Editing an antibody Fv against a Subtercola barrel protein

The target was the stress-response A/B barrel domain-containing protein from Subtercola.

Target sequence: MIRHVVTFTLADPSPEKRAEQALFVASQLRSLVGVVHEIIALDVVTDVNATPGNAHVALISDYEDQAALDRYQVHPDHVRVSSSIKPFFAARAAIDFEV

Starting Fv, numbered sequentially along each chain: VH: EVQLQQSGPELVQPGASVKISCKTSGYTITDPEIHWVKQSHGKSLEWIGGIDTEDGDTSYKQSFKDKATLTVDKSSSTAYMELNSLTSEDSAVYYCATLMYIYWGQGTLVTVSA VL: DILLTQSPAILSVSPGERVSFSCRASQSVKKRLHWFQQRINGSPRLLIEYANFRISGIPSRFSGSGSGTDFTLTINSVESEDIADYYCQQSYSEPFTFGSGTKLEIK

The predicted pose of the binder on its target:
Amino acid sequence: MIRHVVTFTLADPSPEKRAEQALFVASQLRSLVGVVHEIIALDVVTDVNATPGNAHVALISDYEDQAALDRYQVHPDHVRVSSSIKPFFAARAAIDFEV
Amino acid sequence: EVQLQQSGPELVQPGASVKISCKTSGYTITDPEIHWVKQSHGKSLEWIGGIDTEDGDTSYKQSFKDKATLTVDKSSSTAYMELNSLTSEDSAVYYCATLMYIYWGQGTLVTVSA
Amino acid sequence: DILLTQSPAILSVSPGERVSFSCRASQSVKKRLHWFQQRINGSPRLLIEYANFRISGIPSRFSGSGSGTDFTLTINSVESEDIADYYCQQSYSEPFTFGSGTKLEIK
Repeated sequence: MIRHVVTFTLADPSPEKRAEQALFVASQLRSLVGVVHEIIALDVVTDVNATPGNAHVALISDYEDQAALDRYQVHPDHVRVSSSIKPFFAARAAIDFEV
Repeated sequence: EVQLQQSGPELVQPGASVKISCKTSGYTITDPEIHWVKQSHGKSLEWIGGIDTEDGDTSYKQSFKDKATLTVDKSSSTAYMELNSLTSEDSAVYYCATLMYIYWGQGTLVTVSA
Repeated sequence: DILLTQSPAILSVSPGERVSFSCRASQSVKKRLHWFQQRINGSPRLLIEYANFRISGIPSRFSGSGSGTDFTLTINSVESEDIADYYCQQSYSEPFTFGSGTKLEIK
């Protein structure tokens, strides 16, 4: 099983705007549950401490194997969600590992 | 703080029309869709329809297609719902909300007096 | 249209008790089921989205579960501020629909 972890850093300099955008980003990512069948598990969390250098949103998701993760990445609903949230990011980092 | 600010209560005669406004207070709302919900006294919530604030595309519950008209003025960040041919059955509180439903307006009471 | 049936219509409990709210859909809505709280004279407040995701700022005593047709909202330990009406809503298929609500009362 592959675990896909992605962190997102939001670009807006306003902490209040970033908090609102984090809610939107989280809701968009959560909407993939039950639609993209390759997703075995999905969780989305937002940063609670606002420590400088912390990311603002994290996606934690599980897939059967690399092929399933690859199908997820090109899934039409994933592409739509990715396009809707991408304008808010200053940075994105991902790590994939076996579990 | 992000808020959806709705226009004030309306007291109207049967057969009239009313136009309810829903304006973002503070920051520009990230969610591009605004949805409208009816709540009659002592009853549950009923979805009326939604509008995409970017392109103006609308969707309606079939029973509201001839009753409600959703519009948006993008330059003022204000969504509108017009209710036509009012009857006593249209007396309710009407809410605007984002698609995510995290942000709701305070509600607009419409009373159609017989 | 997808009918959402909430039961019971009224829950009457003592402070600190665990309560569960039931919502049943007339057909599968997968995970596109959301829970709202509405206090008297207030606007609806989203508690749980997509069956089990608690919205930021909602107390941890609230949780949601289920998928398909059967969904549950749970309050682990009821507080007096939880006196409200509770609604489920589906966003799987237009027209989006709400349940008839369950009223929470404190004995």

Nothing was measured in a laboratory: all structures and outcomes were computed predictions.

1. Variant heavy T30->I/heavy Y101->F/light N52->A was predicted to bind far more tightly than the starting design, the first reference. Heavy T30 had hydrogen-bonded to target E20 and rested against F24 and F88. Isoleucine gave up the hydrogen bonds and packed against all three, plus target Q21. Heavy L99 also gained contact with target L23 and F24, while heavy Y27 drew away from target K17. Neither of the other edited residues made steady contact. A nonpolar side chain plausibly suited the two phenylalanines, although its effect was not isolated. All three edits were carried forward in the new reference.

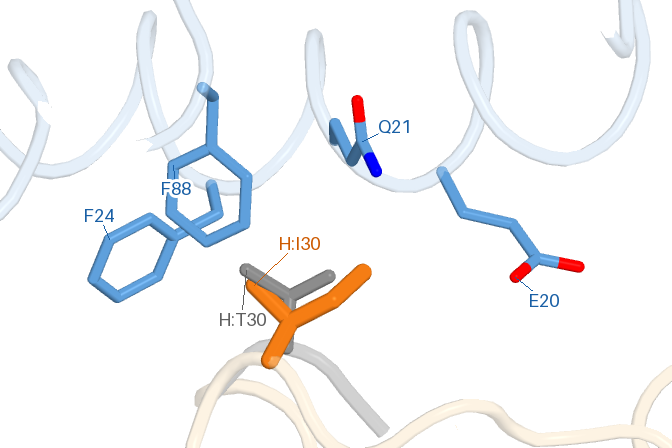
Heavy T30->I beside target E20, Q21, F24 and F88, with the old side chain gray, the new one orange and target residues blue. The close-ups each come from a single predicted structure, whose polar contacts are dashed; a bond that most other predictions lack is treated as absent in the text.

2. Next came heavy M100->K/light S91->T/light F96->Y, and the resulting Fv was expected to bind about as tightly as the reference. Heavy M100 had lain against target F24 and S27. Lysine kept the F24 contact, lost S27 and added a hydrogen bond to target Q28, perhaps an even trade. The two light positions had no steady contact before or after. The reference stood.

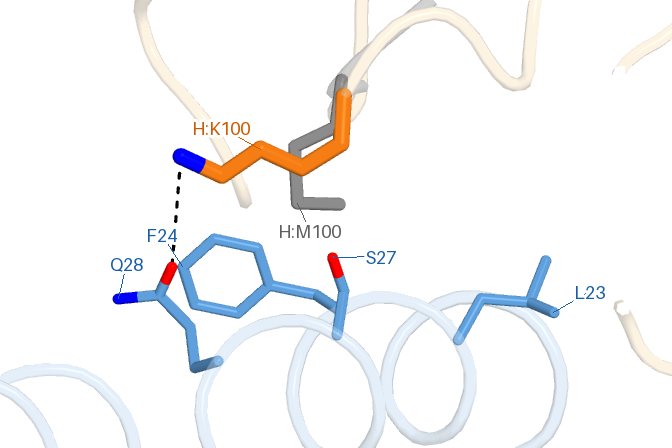
Heavy M100->K with target L23, F24, S27 and Q28.

3. For heavy T28->S/heavy I30->T/heavy M100->N/light K31->N, the verdict was a large predicted loss. The variant could not be placed reliably, so its contacts were unknown. In the reference, heavy T28 had hydrogen-bonded to target K17, light K31 had touched target V33, and heavy I30 and M100 had both covered target F24. Smaller, polar residues around that ring may have removed useful packing. The edits were dropped.

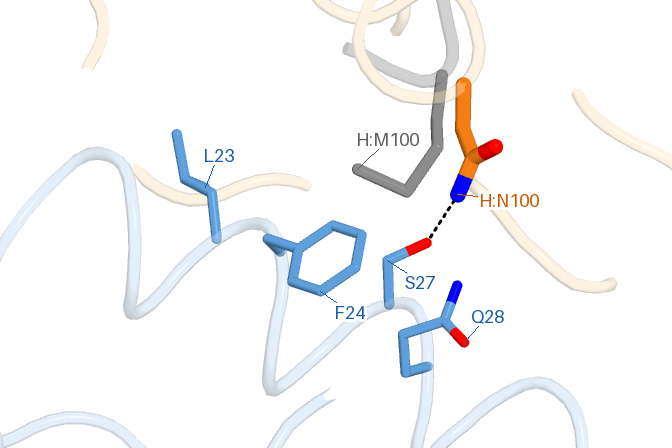
Heavy M100->N with target L23, F24, S27 and Q28.

4. Variant heavy I30->T/heavy D31->E/heavy M100->N/light S93->T was modelled as a far looser binder than the reference. Heavy T30 kept none of isoleucine's contacts, heavy E31 lost aspartate's contact with target F24, and heavy N100 replaced methionine's packing with a hydrogen bond to target S27. Heavy L99 also left target L23, although heavy I29 reached F88. Light position 93 stayed out of steady contact. All three edited heavy residues had let go of target F24, suggesting that covering this ring mattered. Nothing was kept.

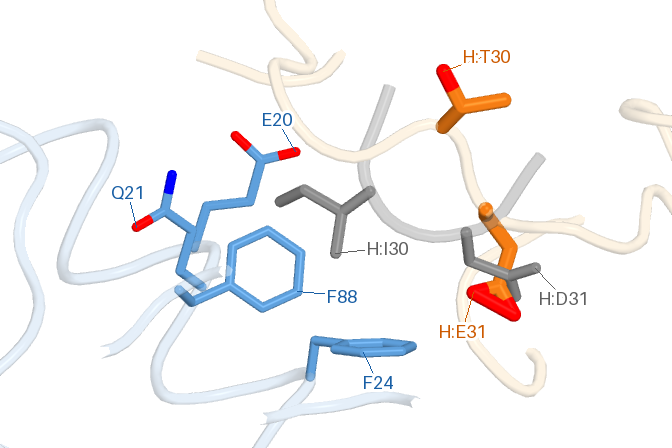
Heavy I30->T/heavy D31->E with target E20, Q21, F24 and F88.

5. When heavy Y27->E/light R32->Y/light Y50->Q/light F53->H was evaluated, predicted binding was far weaker than the reference's. No dependable binding geometry emerged. Light Y50 and F53 had together covered target R30, S31, V33 and L42, and more polar replacements may have served that surface poorly. Light R32 had hydrogen-bonded to the backbone of target S31, whereas heavy Y27 had only grazed target K17. The variant was set aside.

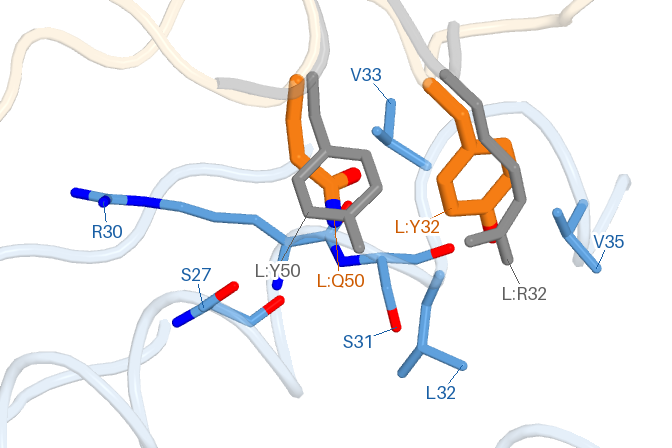
Light R32->Y/light Y50->Q, overlaid on the reference pose, with target S27, R30, S31, L32, V33 and V35.

6. Heavy I102->T/heavy Y103->F/light Y50->V/light R54->K returned a large computed loss. The Fv's position was uncertain. Heavy I102 had packed against target L23, and light Y50 against target R30 and S31, while the other two residues had been marginal. Threonine offers less nonpolar surface than isoleucine, and valine lacks tyrosine's broad face, so either edit could have contributed. The reference was unchanged.

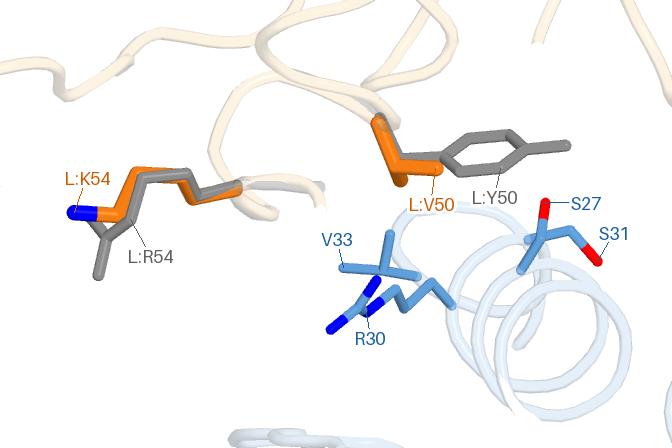
Light Y50->V/light R54->K, overlaid on the reference pose, with target S27, R30, S31 and V33.

7. Variant heavy I29->V/heavy M100->K/light K31->A/light R32->H was predicted to bind more tightly than the reference. Light H32 preserved arginine's hydrogen bond to the backbone of target S31 and added packing against V35. Being mostly neutral, it probably also eased the repulsion between light R32 and nearby target R80. Heavy K100 hydrogen-bonded to target Q28, this time retaining both F24 and S27. Light A31 still reached target V33, and heavy position 29 made no steady contact. Since the same lysine had appeared in the neutral second variant, the gain may have depended on its companions. All four edits were carried into the new reference.

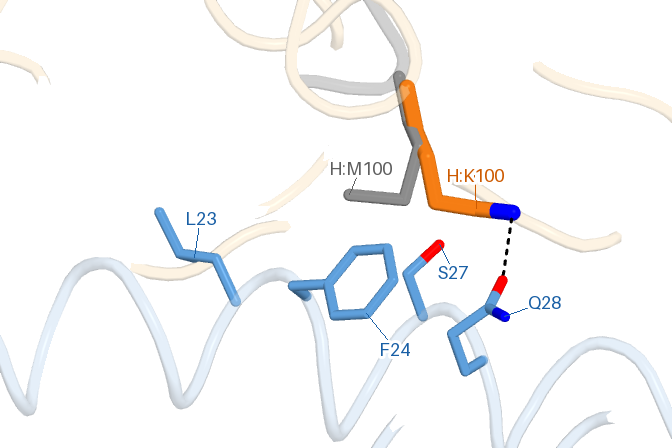
Heavy M100->K among target L23, F24, S27 and Q28.

8. Next came light E49->K/light Y50->W/light F53->I, and the resulting Fv was expected to bind far more loosely than the reference. No reliable complex was obtained. Light E49, a framework residue, had formed a salt bridge with target R30 and a hydrogen bond with S27. Lysine would have set a positive charge against that arginine, while the other edits reshaped the two aromatic side chains packed against it. The edits were discarded.

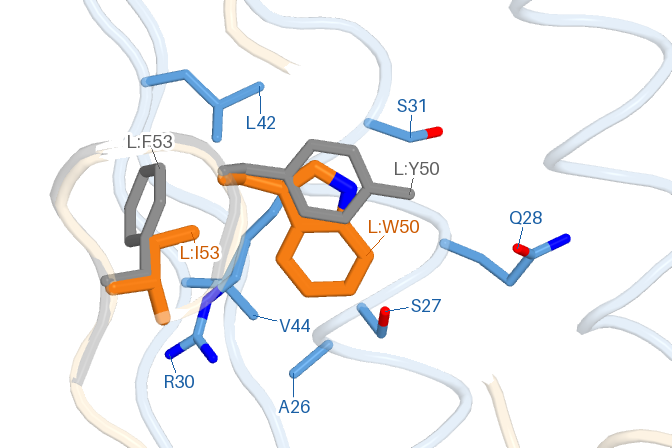
Light Y50->W/light F53->I, overlaid on the reference pose, with target A26, S27, Q28, R30, S31, L42 and V44.

9. For heavy D31->G/heavy K100->N/light F53->I/light I55->P, the verdict was a large predicted loss. The new contacts could not be read with confidence. Heavy D31 and K100 had both touched target F24, and light F53 had spanned target R30, V33 and L42, so smaller side chains may have thinned both patches. Light I55 had made no steady contact, though proline could have altered its loop. The reference stood.

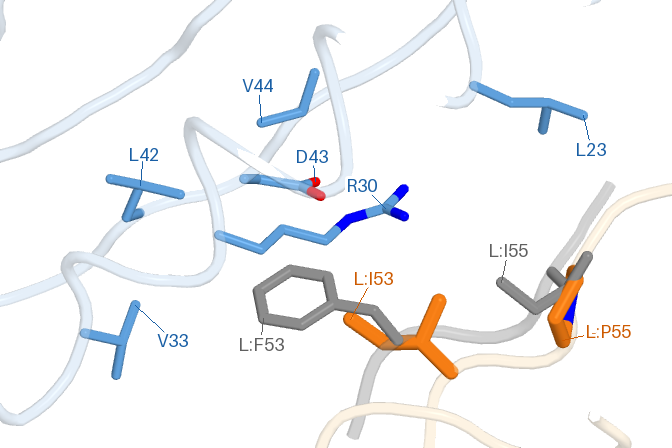
Light F53->I/light I55->P with target L23, R30, V33, L42, D43 and V44.

10. Variant heavy G26->I/heavy T28->K/heavy K100->S/light Y50->M was modelled as far weaker than the reference. Its placement was doubtful. The backbone of heavy G26 had hydrogen-bonded to target K17, which a lysine at heavy 28 might have repelled. Serine lacked the reach of heavy K100, and methionine lacked the ring that light Y50 had laid over target S27, R30 and S31. These possible causes could not be separated, and no edit was kept.

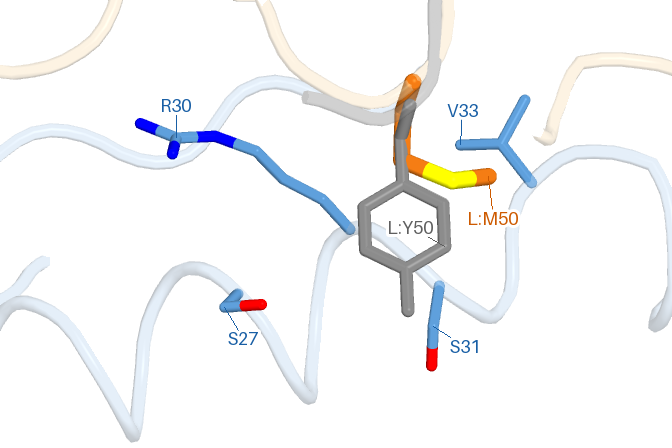
Light Y50->M with target S27, R30, S31 and V33.

11. When heavy T28->I/heavy I30->Y/heavy L99->P/light I55->N was evaluated, predicted binding fell far below the reference's. No trustworthy arrangement was found. Tyrosine may have been too bulky for the place heavy I30 had filled beside target F24 and F88. Proline may have distorted the loop where heavy L99 had met target L23 and F24. The other two positions had made little or no contact. The variant was dropped.

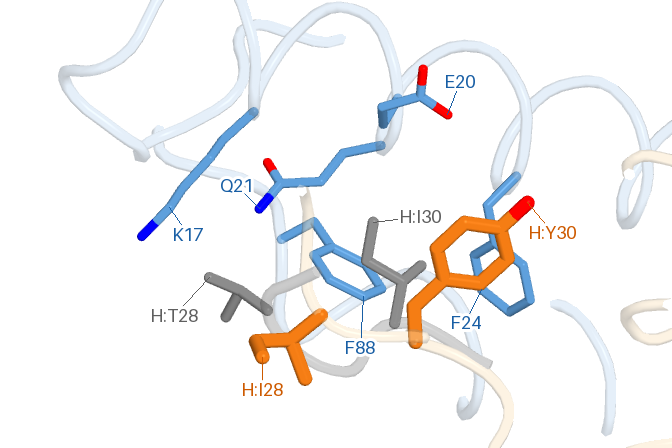
Heavy I30->Y/heavy T28->I with target K17, E20, Q21, F24 and F88.

12. Heavy G26->K/heavy Y27->F/heavy T28->K/heavy L99->V returned a computed loss. Heavy V99 retained target F24 but, being shorter than leucine, missed L23. Heavy K26 merely brushed target K17 where glycine had made a backbone hydrogen bond, and heavy positions 27 and 28 lost their faint contact with it. Heavy I30 also left target F88. New backbone hydrogen bonds from heavy E1 and V2 to target E20 apparently did not compensate. The reference was retained.

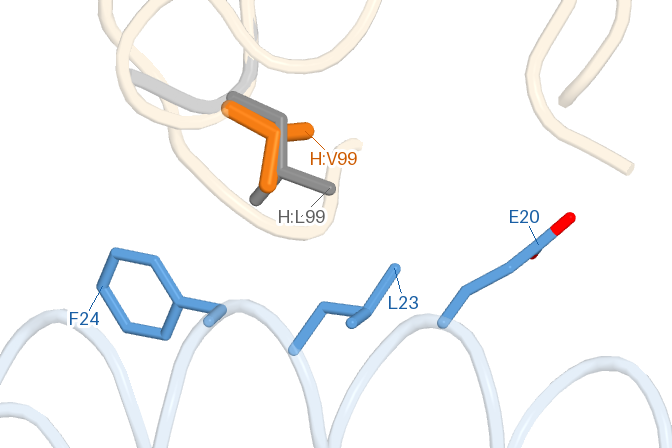
Heavy L99->V with target E20, L23 and F24.

13. Variant heavy D31->T/light A31->I/light E49->L/light Y50->R was predicted to bind far more loosely than the reference. It could not be positioned with confidence. Leucine removed the acidic partner of target R30, and arginine added a like charge alongside, a plausibly unfavorable combination. The earlier contacts of heavy D31 with target F24 and light A31 with target V33 may also have suffered. The edits went no further.

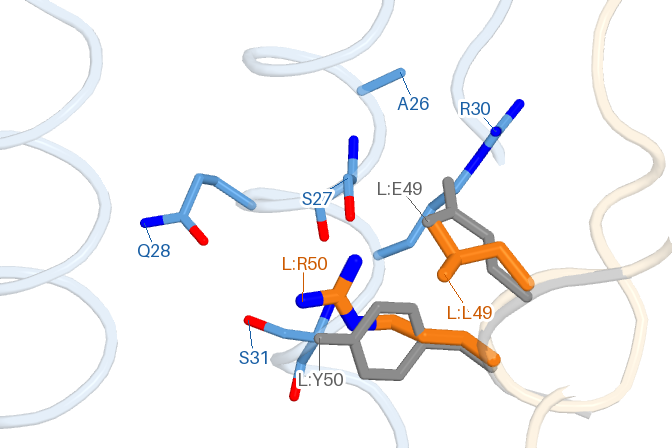
Light E49->L/light Y50->R, overlaid on the reference pose, with target A26, S27, Q28, R30 and S31.

14. Next came light K30->N/light E49->S/light F53->Y, and the resulting Fv was expected to bind far more weakly than the reference. Its contacts were unresolved. Light K30 had only skimmed target G34 and V35. Serine, although polar, could not have replaced the salt bridge to target R30, and tyrosine's hydroxyl may have been unwelcome near target V33 and L42. The reference stood.

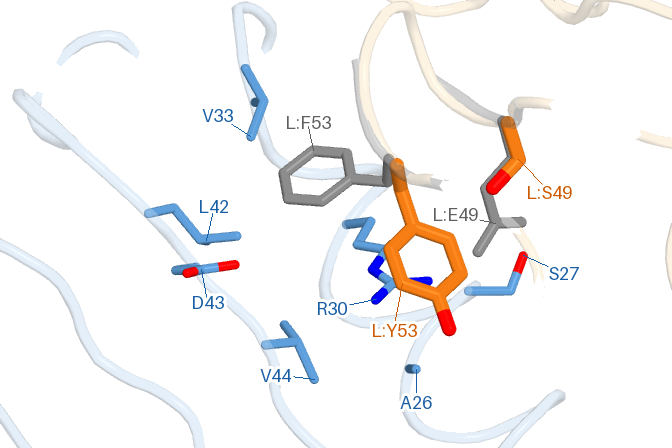
Light F53->Y/light E49->S, overlaid on the reference pose, with target A26, S27, R30, V33, L42, D43 and V44.

15. For light E49->V/light F53->W/light S56->T, the verdict was a large predicted loss. No convincing complex emerged. Valine could supply neither glutamate's salt bridge to target R30 nor its hydrogen bond to S27, and tryptophan may have crowded the site of light F53. Light S56 had scarcely reached target L23. None of the edits was retained.

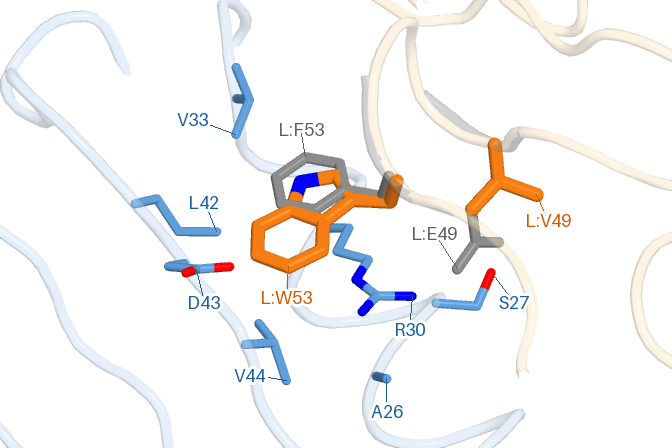
Light F53->W/light E49->V, overlaid on the reference pose, with target A26, S27, R30, V33, L42, D43 and V44.

The best design overall was variant 7, which carried heavy I29->V/T30->I/M100->K/Y101->F and light K31->A/R32->H/N52->A. Its interface was modelled with confidence, and it was predicted to bind far more tightly than the starting Fv.

Final sequence: VH: EVQLQQSGPELVQPGASVKISCKTSGYTVIDPEIHWVKQSHGKSLEWIGGIDTEDGDTSYKQSFKDKATLTVDKSSSTAYMELNSLTSEDSAVYYCATLKFIYWGQGTLVTVSA VL: DILLTQSPAILSVSPGERVSFSCRASQSVKAHLHWFQQRINGSPRLLIEYAAFRISGIPSRFSGSGSGTDFTLTINSVESEDIADYYCQQSYSEPFTFGSGTKLEIK

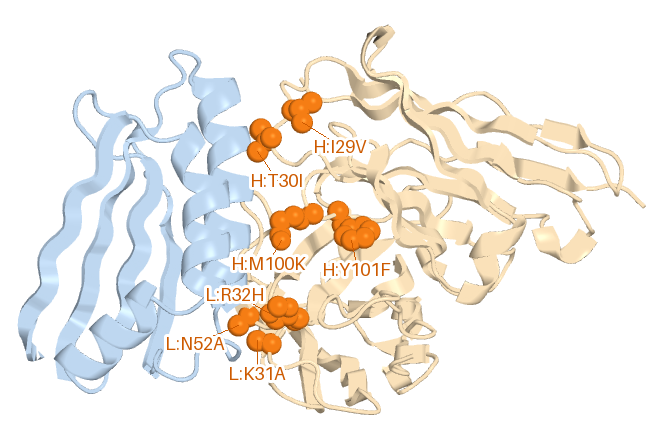
The whole final complex, with the target pale blue, the binder pale orange and side chains that differ from the start as orange spheres.

On the heavy chain, the predictions favored nonpolar cover for the helical patch of target L23, F24 and F88. Heavy I30, L99 and I102 provided it, with heavy D31 also against F24. Heavy position 100 suited a long side chain, either methionine or a lysine that could also reach target Q28. Glycine at heavy 26 offered a backbone hydrogen bond to target K17.

On the light chain, they favored surrounding target R30 with the acid of E49 and the rings of Y50 and F53. Histidine at light 32 met target S31 and V35 without arginine's charge near target R80, and alanine sufficed at light 31.

The predictions argued against short polar residues at heavy 30 or 100, a smaller residue at heavy 99, added lysines near target K17, loss of the light E49 charge, and replacement of light Y50 or F53, even by other aromatics. Because every variant combined several edits, these preferences remained inferences from recurring patterns.